User: The target is a bacterial MoaD/ThiS family protein: MEVNLTIHGPIAGQVLRLNTSVQLQEQSTLAQLLKAARPQIGTDLSALLRKGSEHPVILLCGEYLELPTALDHPLKEGDEIVILQGIGGG
The starting binder is a nanobody: QVQLQESGGGLVQAGGSLRLSCAASGGVSSINVMAWFRQAPGKAREFAAGIRVSDGSTDYEDSVKGRFTISRDNAKNTMYLQMNSLKPEDTAVYYCAAIVYKYDYYSGVINAKPYWGKGTQVTVSS

Backbone model:
Amino acid sequence: MEVNLTIHGPIAGQVLRLNTSVQLQEQSTLAQLLKAARPQIGTDLSALLRKGSEHPVILLCGEYLELPTALDHPLKEGDEIVILQGIGGG
Amino acid sequence: QVQLQESGGGLVQAGGSLRLSCAASGGVSSINVMAWFRQAPGKAREFAAGIRVSDGSTDYEDSVKGRFTISRDNAKNTMYLQMNSLKPEDTAVYYCAAIVYKYDYYSGVINAKPYWGKGTQVTVSS
């Protein structure tokens, strides 16, 4: 299945401006998406989010998802994931 | 509960300008960030601009940088988006967001929770 991932803001000391499609196995979770996107992100963002060291806004098709349970949220074909970090700080 | 009211949307020619307003009420002291998101037909809601309440620092999505300016009037708890050099691809519903950081005692994490306005339509004709 294919999903769209947008990340904006500083993650682990690097400013990201990512907008990409990601191919995933069926029934993949948000955590699995973030692991698959490690080359583009530069780190395992799912691990950072689990331990609470990053505090992004997370939206799935415009719906707010709360951490930590967001990481286990199942994805489906054509889902739009938006992760925003460090708004108002450059 | 934070409540948000947008205004200032409308129809404008390409190259024109609009100024959006977002008035915040209810729980205003808990707002950490105010932001504008936009949603074009058939697309996901995306970040456009944000302003941090504590120090007024700003952030912009690349596609609007240099054309849009976010500002805030602290006394009125009102955020503004000045949109210049508008393009047809700027056509969208623009949503005001108030982002509140919330600590979860059970998990020990902080969540950035957005509260949304109803949205205001901006249409840019060619």
Where does it sit?

Advisor: In the model, its CDR3 lies over target H55, V57, Y64 and E66 to P68. CDR1 and CDR2 meet the target's tail around I87 and G88, while the framework reaches target H8, R17, L59, E80 and L84. All structures and binding effects here are computed, not measured. Numbering runs sequentially along each chain, with no antibody scheme.

User: Binder S57 hydrogen-bonds to the backbone of target G88, and binder V109 rests against target G52 and L67. Should S57→N with V109→I be avoided?

Advisor: No, the pair boosts predicted binding and becomes the parent sequence. N57 keeps the hydrogen bond and also nestles against target G88, while I109 meets target L67 and P68. Slightly larger side chains may fit more snugly, though either mutation could be responsible.

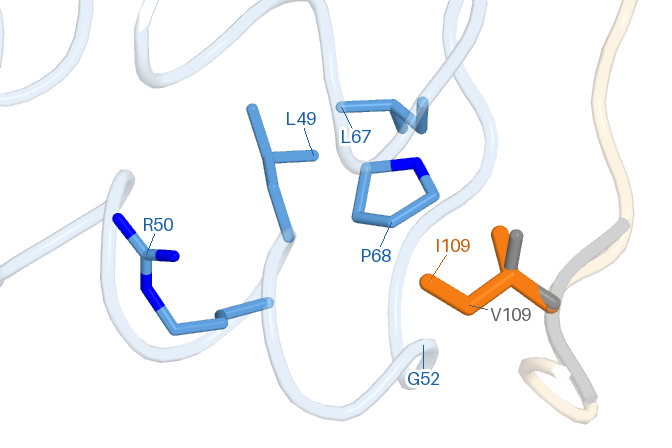
Binder V109→I beside target L67 and P68, with the old side chain gray, the new one orange and target residues blue. Dashes in these pictures mark polar contacts in a single prediction; the text goes by what most predictions agree on, which may be fewer bonds.

User: Binder N57 bonds to target G88, and I99 contacts target V57. How does the N57→A, I99→F variant bind compared with the parent sequence?

Advisor: It is predicted to bind far more weakly, with no reliable placement on the target. Alanine cannot make the side-chain hydrogen bond, and phenylalanine may be too bulky beside target V57.

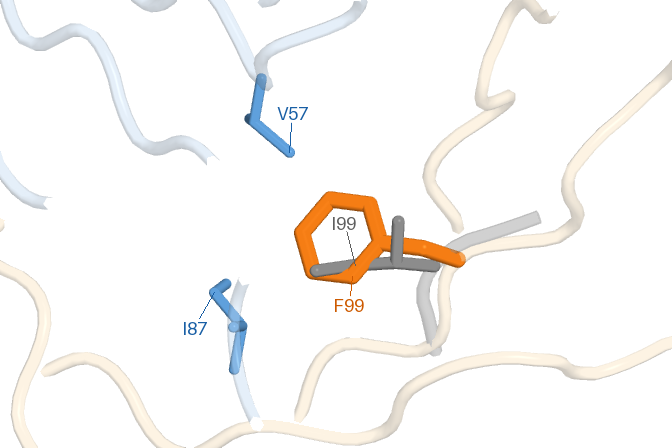
Binder I99→F overlaid on the parent pose, with target V57 and I87.

User: Binder N57 bonds to target G88, and S107 leans on target P68. Does N57→S with S107→D reduce affinity?

Advisor: Yes, predicted affinity falls sharply. The binder shifts, neither new residue keeps a stable contact, and its V33 and F47 lose target I87. Since the starting design tolerates serine 57, I suspect the aspartate, whose charge suits a nonpolar proline poorly.

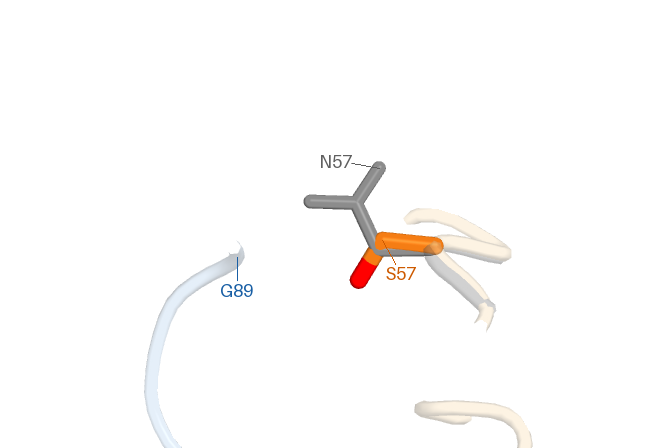
Binder N57→S near target G89, with parent and variant superimposed.

User: Binder D59 hydrogen-bonds to target H8 and forms a salt bridge with target R17, while binder S107 touches target P68. Does D59→A with S107→A loosen the hold?

Advisor: Yes, the predicted hold is much reduced, and no dependable pose emerges. Losing the carboxylate that pairs with target H8 and R17 is a plausible cause, though S107→A may contribute.

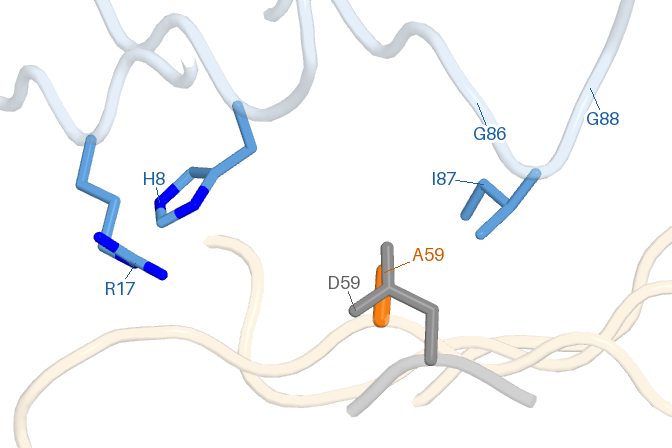
Binder D59→A with target H8, R17 and G86 to G88.

User: Binder T58 grazes target G88. Binder N111 lies against target E66 and L67, hydrogen-bonding to the latter's backbone, and binder K113 rests on target Y64. What happens with T58→N, N111→L and K113→G?

Advisor: Predicted binding goes down steeply, and the placement becomes uncertain. Leucine has no polar group for that hydrogen bond, and glycine leaves nothing to cover target Y64. The three effects cannot be separated.

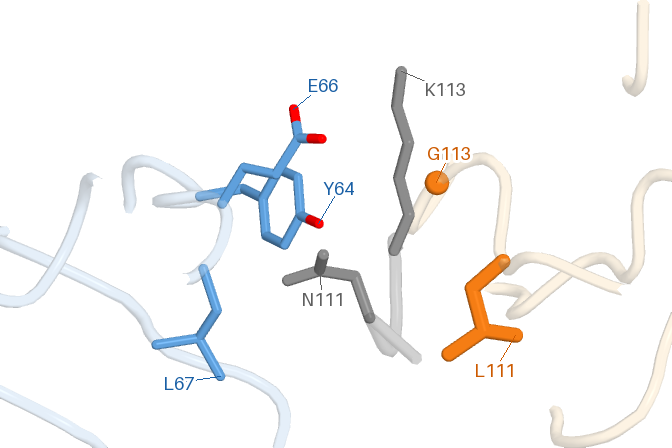
Binder N111→L and K113→G overlaid on the parent pose, with target Y64, E66 and L67.

User: Binder G50 only brushes target I87. Is G50→A likely to hurt the interaction?

Advisor: No, the predicted interaction stays about the same, and the parent sequence keeps glycine. The new methyl group settles against target I87, so there appears to be room for it, but the added contact brings no clear benefit.

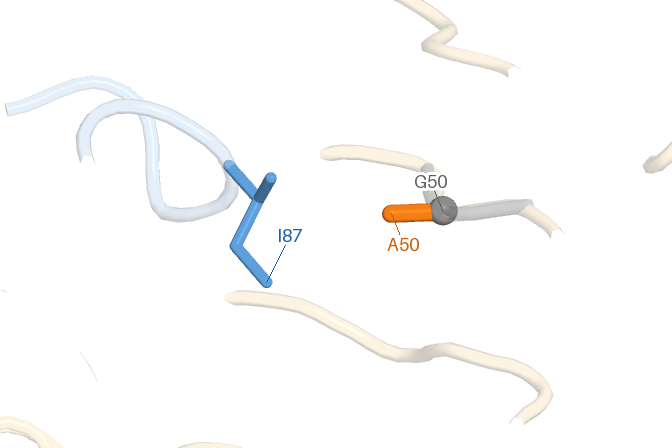
Binder G50→A beside target I87.

User: Binder V33 touches target I87, binder N57 bonds to target G88, and binder I109 covers target L67 and P68. Should the combination V33→I, N57→S and I109→E be avoided?

Advisor: Yes, predicted binding drops heavily, with no trustworthy pose. Glutamate is my main suspect, because it brings a charge to a hydrophobic patch, whereas the other mutations are conservative.

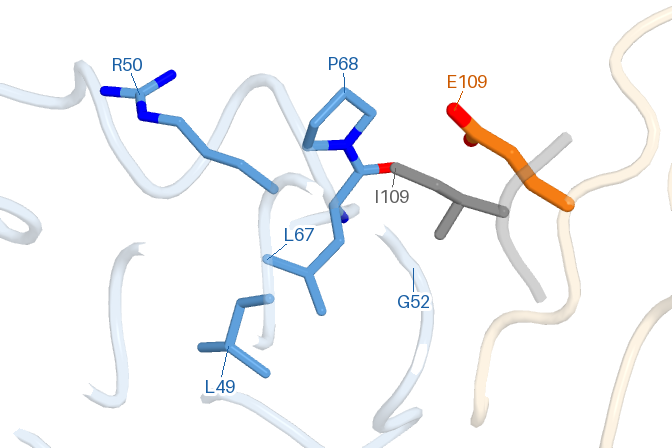
Binder I109→E with target L49, R50, G52, L67 and P68.

User: Binder D59 pairs with target H8 and R17, and binder I99 contacts target V57. How does D59→S with I99→L compare with the parent sequence?

Advisor: It is expected to bind much more weakly, and the model cannot place it securely. Serine, like alanine, cannot form the salt bridge. Leucine stays hydrophobic but branches differently, which may also matter.

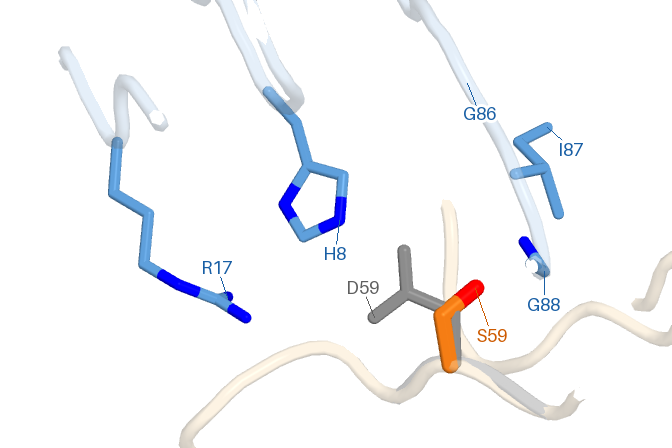
Binder D59→S overlaid on the parent pose, with target H8, R17 and G86 to G88.

User: Binder G50 skims target I87, and binder K113 lies on target Y64. Does G50→P with K113→Y reduce affinity?

Advisor: Yes, computed affinity is greatly reduced, with no settled pose. Proline may distort the binder's strand at the start of CDR2, and a rigid tyrosine ring may not fit where the flexible lysine does.

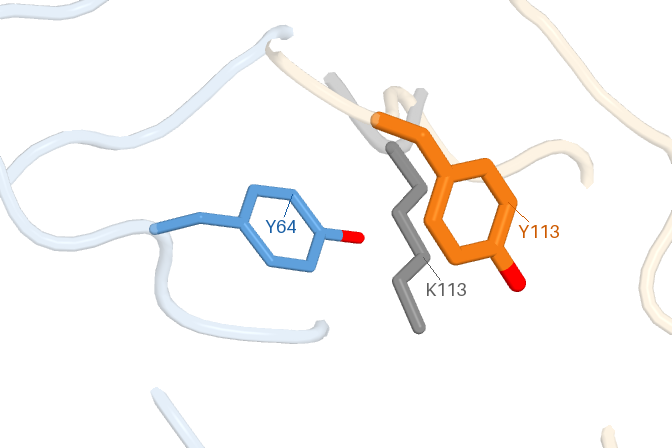
Binder K113→Y beside target Y64.

User: Binder R52 presses against target G88, and binder I99 against target V57. Do R52→H and I99→Y weaken the hold?

Advisor: Yes, the predicted hold is far weaker. The binder adopts a different pose, with Y99 against target P39 and Q40 and H52 just grazing target P39. Histidine may lack arginine's reach, or the original site may have no room for a ring at 99.

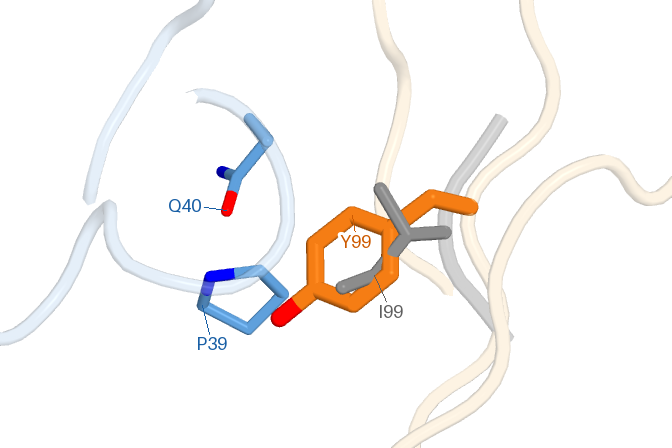
Binder I99→Y near target P39 and Q40, with parent and variant superimposed.

User: Binder V33 contacts target I87, T58 lightly touches target G88, and A112 sits on target V57. What happens in the V33→I, T58→V, A112→P variant?

Advisor: Predicted binding goes down, plainly but not drastically. I33 and V58 keep their predecessors' contacts, and P112 spreads across target H55, P56 and V57. The contacts don't explain the loss, though proline might strain CDR3.

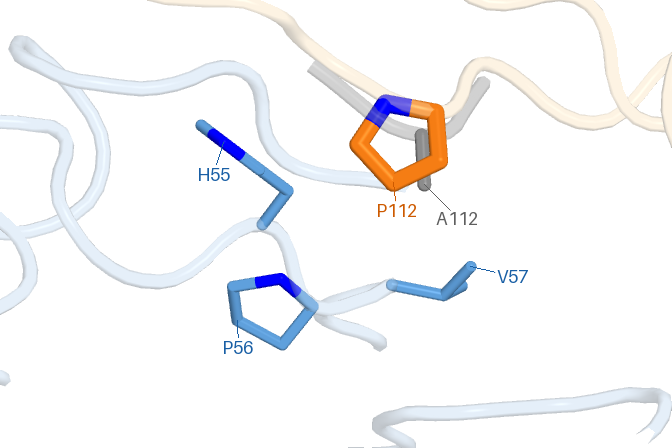
Binder A112→P with target H55, P56 and V57.

User: Binder I110 rests against target H55. Is I110→M likely to hurt the interaction?

Advisor: No, it is predicted to help, and the parent sequence now carries it. M110 lies against the same histidine. Its flexible, unbranched side chain may follow the ring more closely, and here the gain belongs to a single mutation.

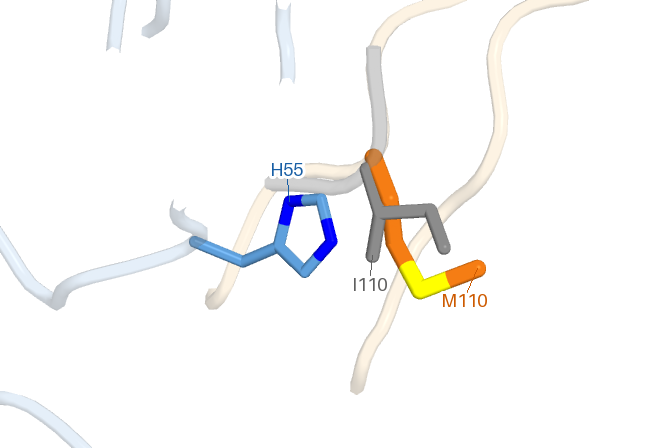
Binder I110→M beside target H55.

User: Binder V33 touches target I87, and binder N57 now simply lies against target G88. Should V33→T with N57→S be avoided?

Advisor: No, predicted binding improves, and both enter the parent sequence. T33 keeps target I87, and S57 hydrogen-bonds to the backbone of target G88. Binder F37 also reaches target I87, and binder R52 gains a backbone-to-backbone hydrogen bond with target G88. The tail seems better seated, which suggests that serine 57 alone does not explain the earlier losses.

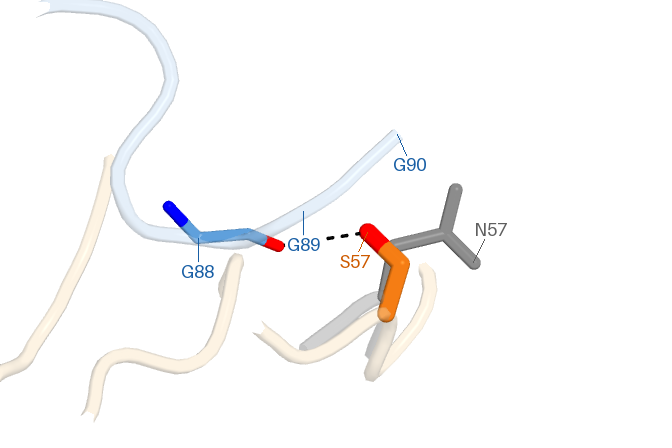
Binder N57→S with target G88, G89 and G90.

User: Binder R52 hydrogen-bonds to the backbone at target G88 and G89, binder I99 contacts target V57, and binder K113 contacts target Y64. How does the R52→H, I99→W, K113→V variant compare?

Advisor: It is predicted to bind far more weakly than the parent sequence, without a credible pose. Histidine may not reach target G89, tryptophan may crowd target V57, and valine may be too short for target Y64.

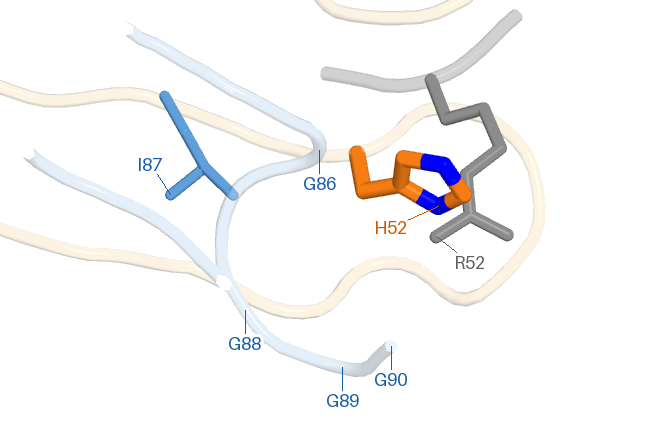
Binder R52→H with target G86 to G90.

User: Binder S57 bonds to target G88, and binder D104 sits near the like-charged target E66. Does S57→G with D104→P reduce affinity?

Advisor: Yes, predicted affinity falls a long way, and the pose is unresolved. Removing the repulsion could help in principle, but proline may reshape CDR3, and glycine gives up the hydroxyl that holds the target's tail.

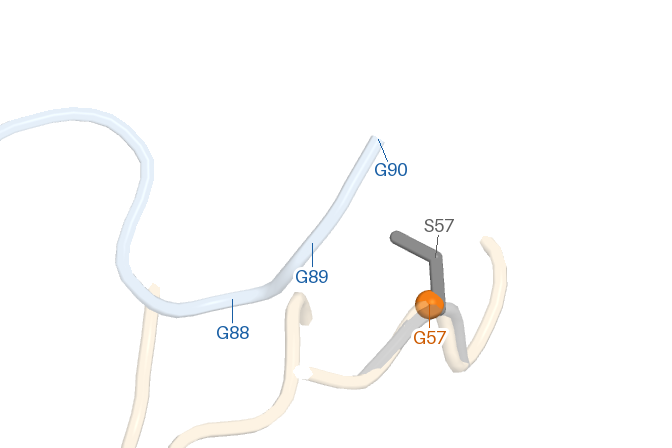
Binder S57→G overlaid on the parent pose, with target G88 to G90.

User: Binder I109 covers target P68, N111 bonds to target L67 beside E66, and P114 rests on target V57 and Y64. Do I109→G, N111→K and P114→M loosen the hold?

Advisor: Yes, the modelled hold is much reduced, with no clear placement. Lysine might attract target E66, but it probably cannot copy asparagine's short link to the backbone. The other mutations remove a hydrophobic side chain and a rigid ring from CDR3.

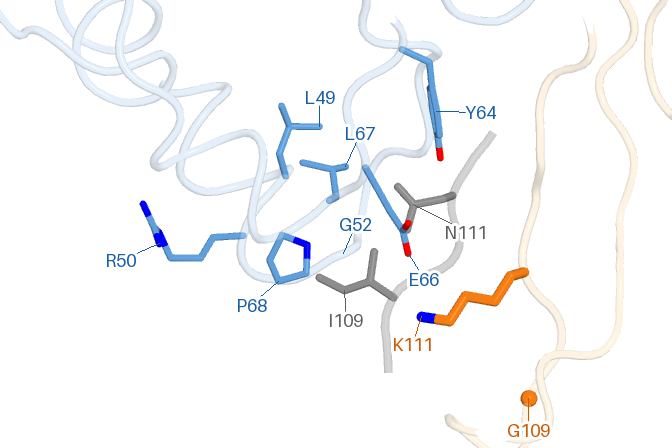
Binder N111→K and I109→G overlaid on the parent pose, with target Y64 and E66 to P68.

User: Binder I109 lies on target P68, and binder A112 on target V57. What happens with I109→G and A112→P?

Advisor: Predicted binding drops severely, and the model finds no convincing pose. The earlier variant with proline 112 loses less and stays in place, so stripping the side chain from 109 may add to the damage, although the other residues differ too.

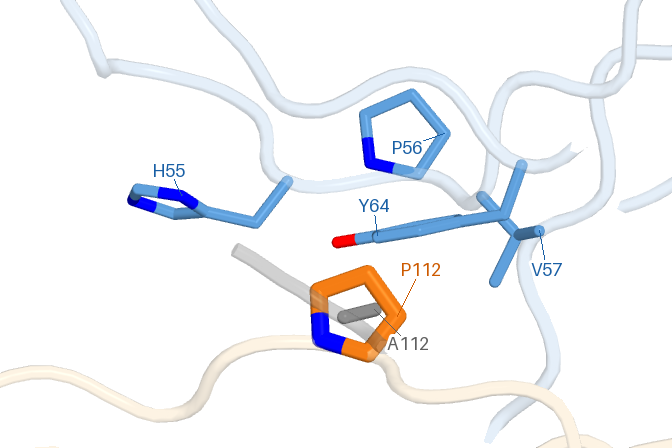
Binder A112→P with target H55, P56, V57 and Y64.

User: Binder G50 and I51 brush target I87 and G88. Binder M110 lies against target H55, with a backbone hydrogen bond to it. Are G50→Q, I51→V and M110→Q likely to hurt?

Advisor: Yes, they are predicted to hurt badly. Q50 meets target G86, V51 has no lasting contact, and Q110 only skims target H55. Binder T33, F37 and F47 all lose target I87, so glutamine 50 may displace the tail from a space that tolerates alanine.

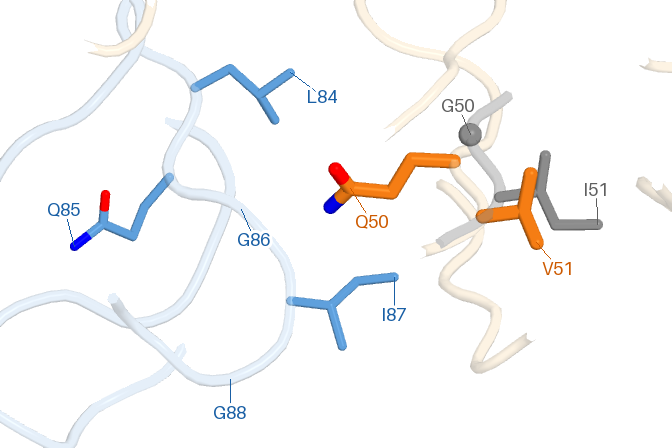
Binder G50→Q and I51→V with target L84 to G88.

User: Binder N32 and D55 make no stable target contact, and binder S107 touches target P68. Should the combination N32→D, D55→S and S107→T be avoided?

Advisor: No, it boosts predicted binding and becomes the parent sequence. D32 and S55 still make no stable contact, T107 stays on target P68, and binder S57 gains a hydrogen bond to the backbone of target G90. Threonine's methyl may suit the proline, or the other mutations may adjust the loops indirectly.

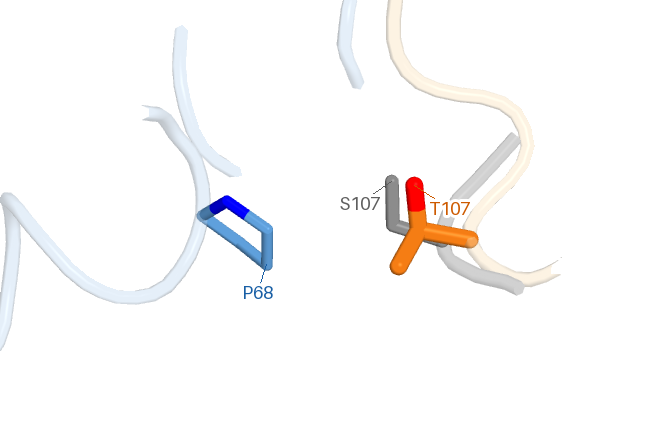
Binder S107→T beside target P68.

User: Which design is best overall?

Advisor: That one, which is predicted to bind far better than the start and has a confidently modelled interface. It carries N32→D, V33→T, D55→S, S107→T, V109→I and I110→M, with position 57 back at serine.

Its sequence is: QVQLQESGGGLVQAGGSLRLSCAASGGVSSIDTMAWFRQAPGKAREFAAGIRVSSGSTDYEDSVKGRFTISRDNAKNTMYLQMNSLKPEDTAVYYCAAIVYKYDYYTGIMNAKPYWGKGTQVTVSS

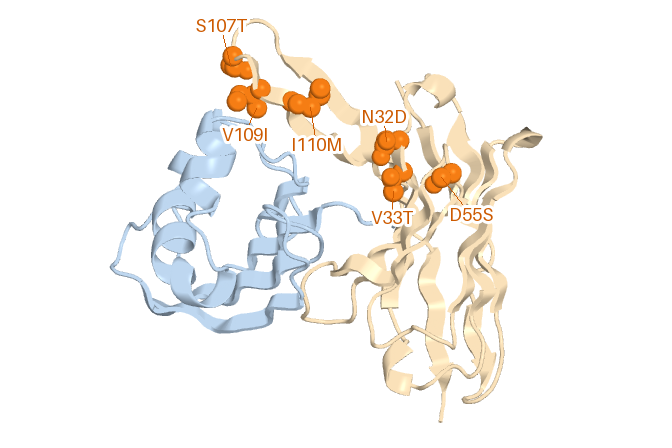
The final complex, with the target pale blue, the binder pale orange and side chains that differ from the start as orange spheres.

User: What does this target want from a binder?

Advisor: The predictions favor a close fit around its tail. Binder T33, F37 and F47 surround target I87, with glycine or alanine at binder 50 leaving room. The target's glycines offer only backbone, which binder R52, T58 and a small polar residue at 57 engage through hydrogen bonds. Nearby, binder D59 pairs with target H8 and R17, and binder D62 also forms a salt bridge with that arginine.

Along CDR3, they favor moderately sized, mostly nonpolar surfaces: binder I99, A112 and P114 on target V57, binder T107 and I109 on target P68, and binder M110 on target H55. Binder N111 supplies a hydrogen bond to the backbone of target L67, and binder K113 covers target Y64.

They disfavor acidic residues at binder 107 or 109, aromatic rings at 99, new prolines, a large side chain at 50, and losing the polar groups at 52, 57, 59 or 111. These warnings come from combined mutations, so each is an inference, and I110→M is the only predicted gain shown in isolation.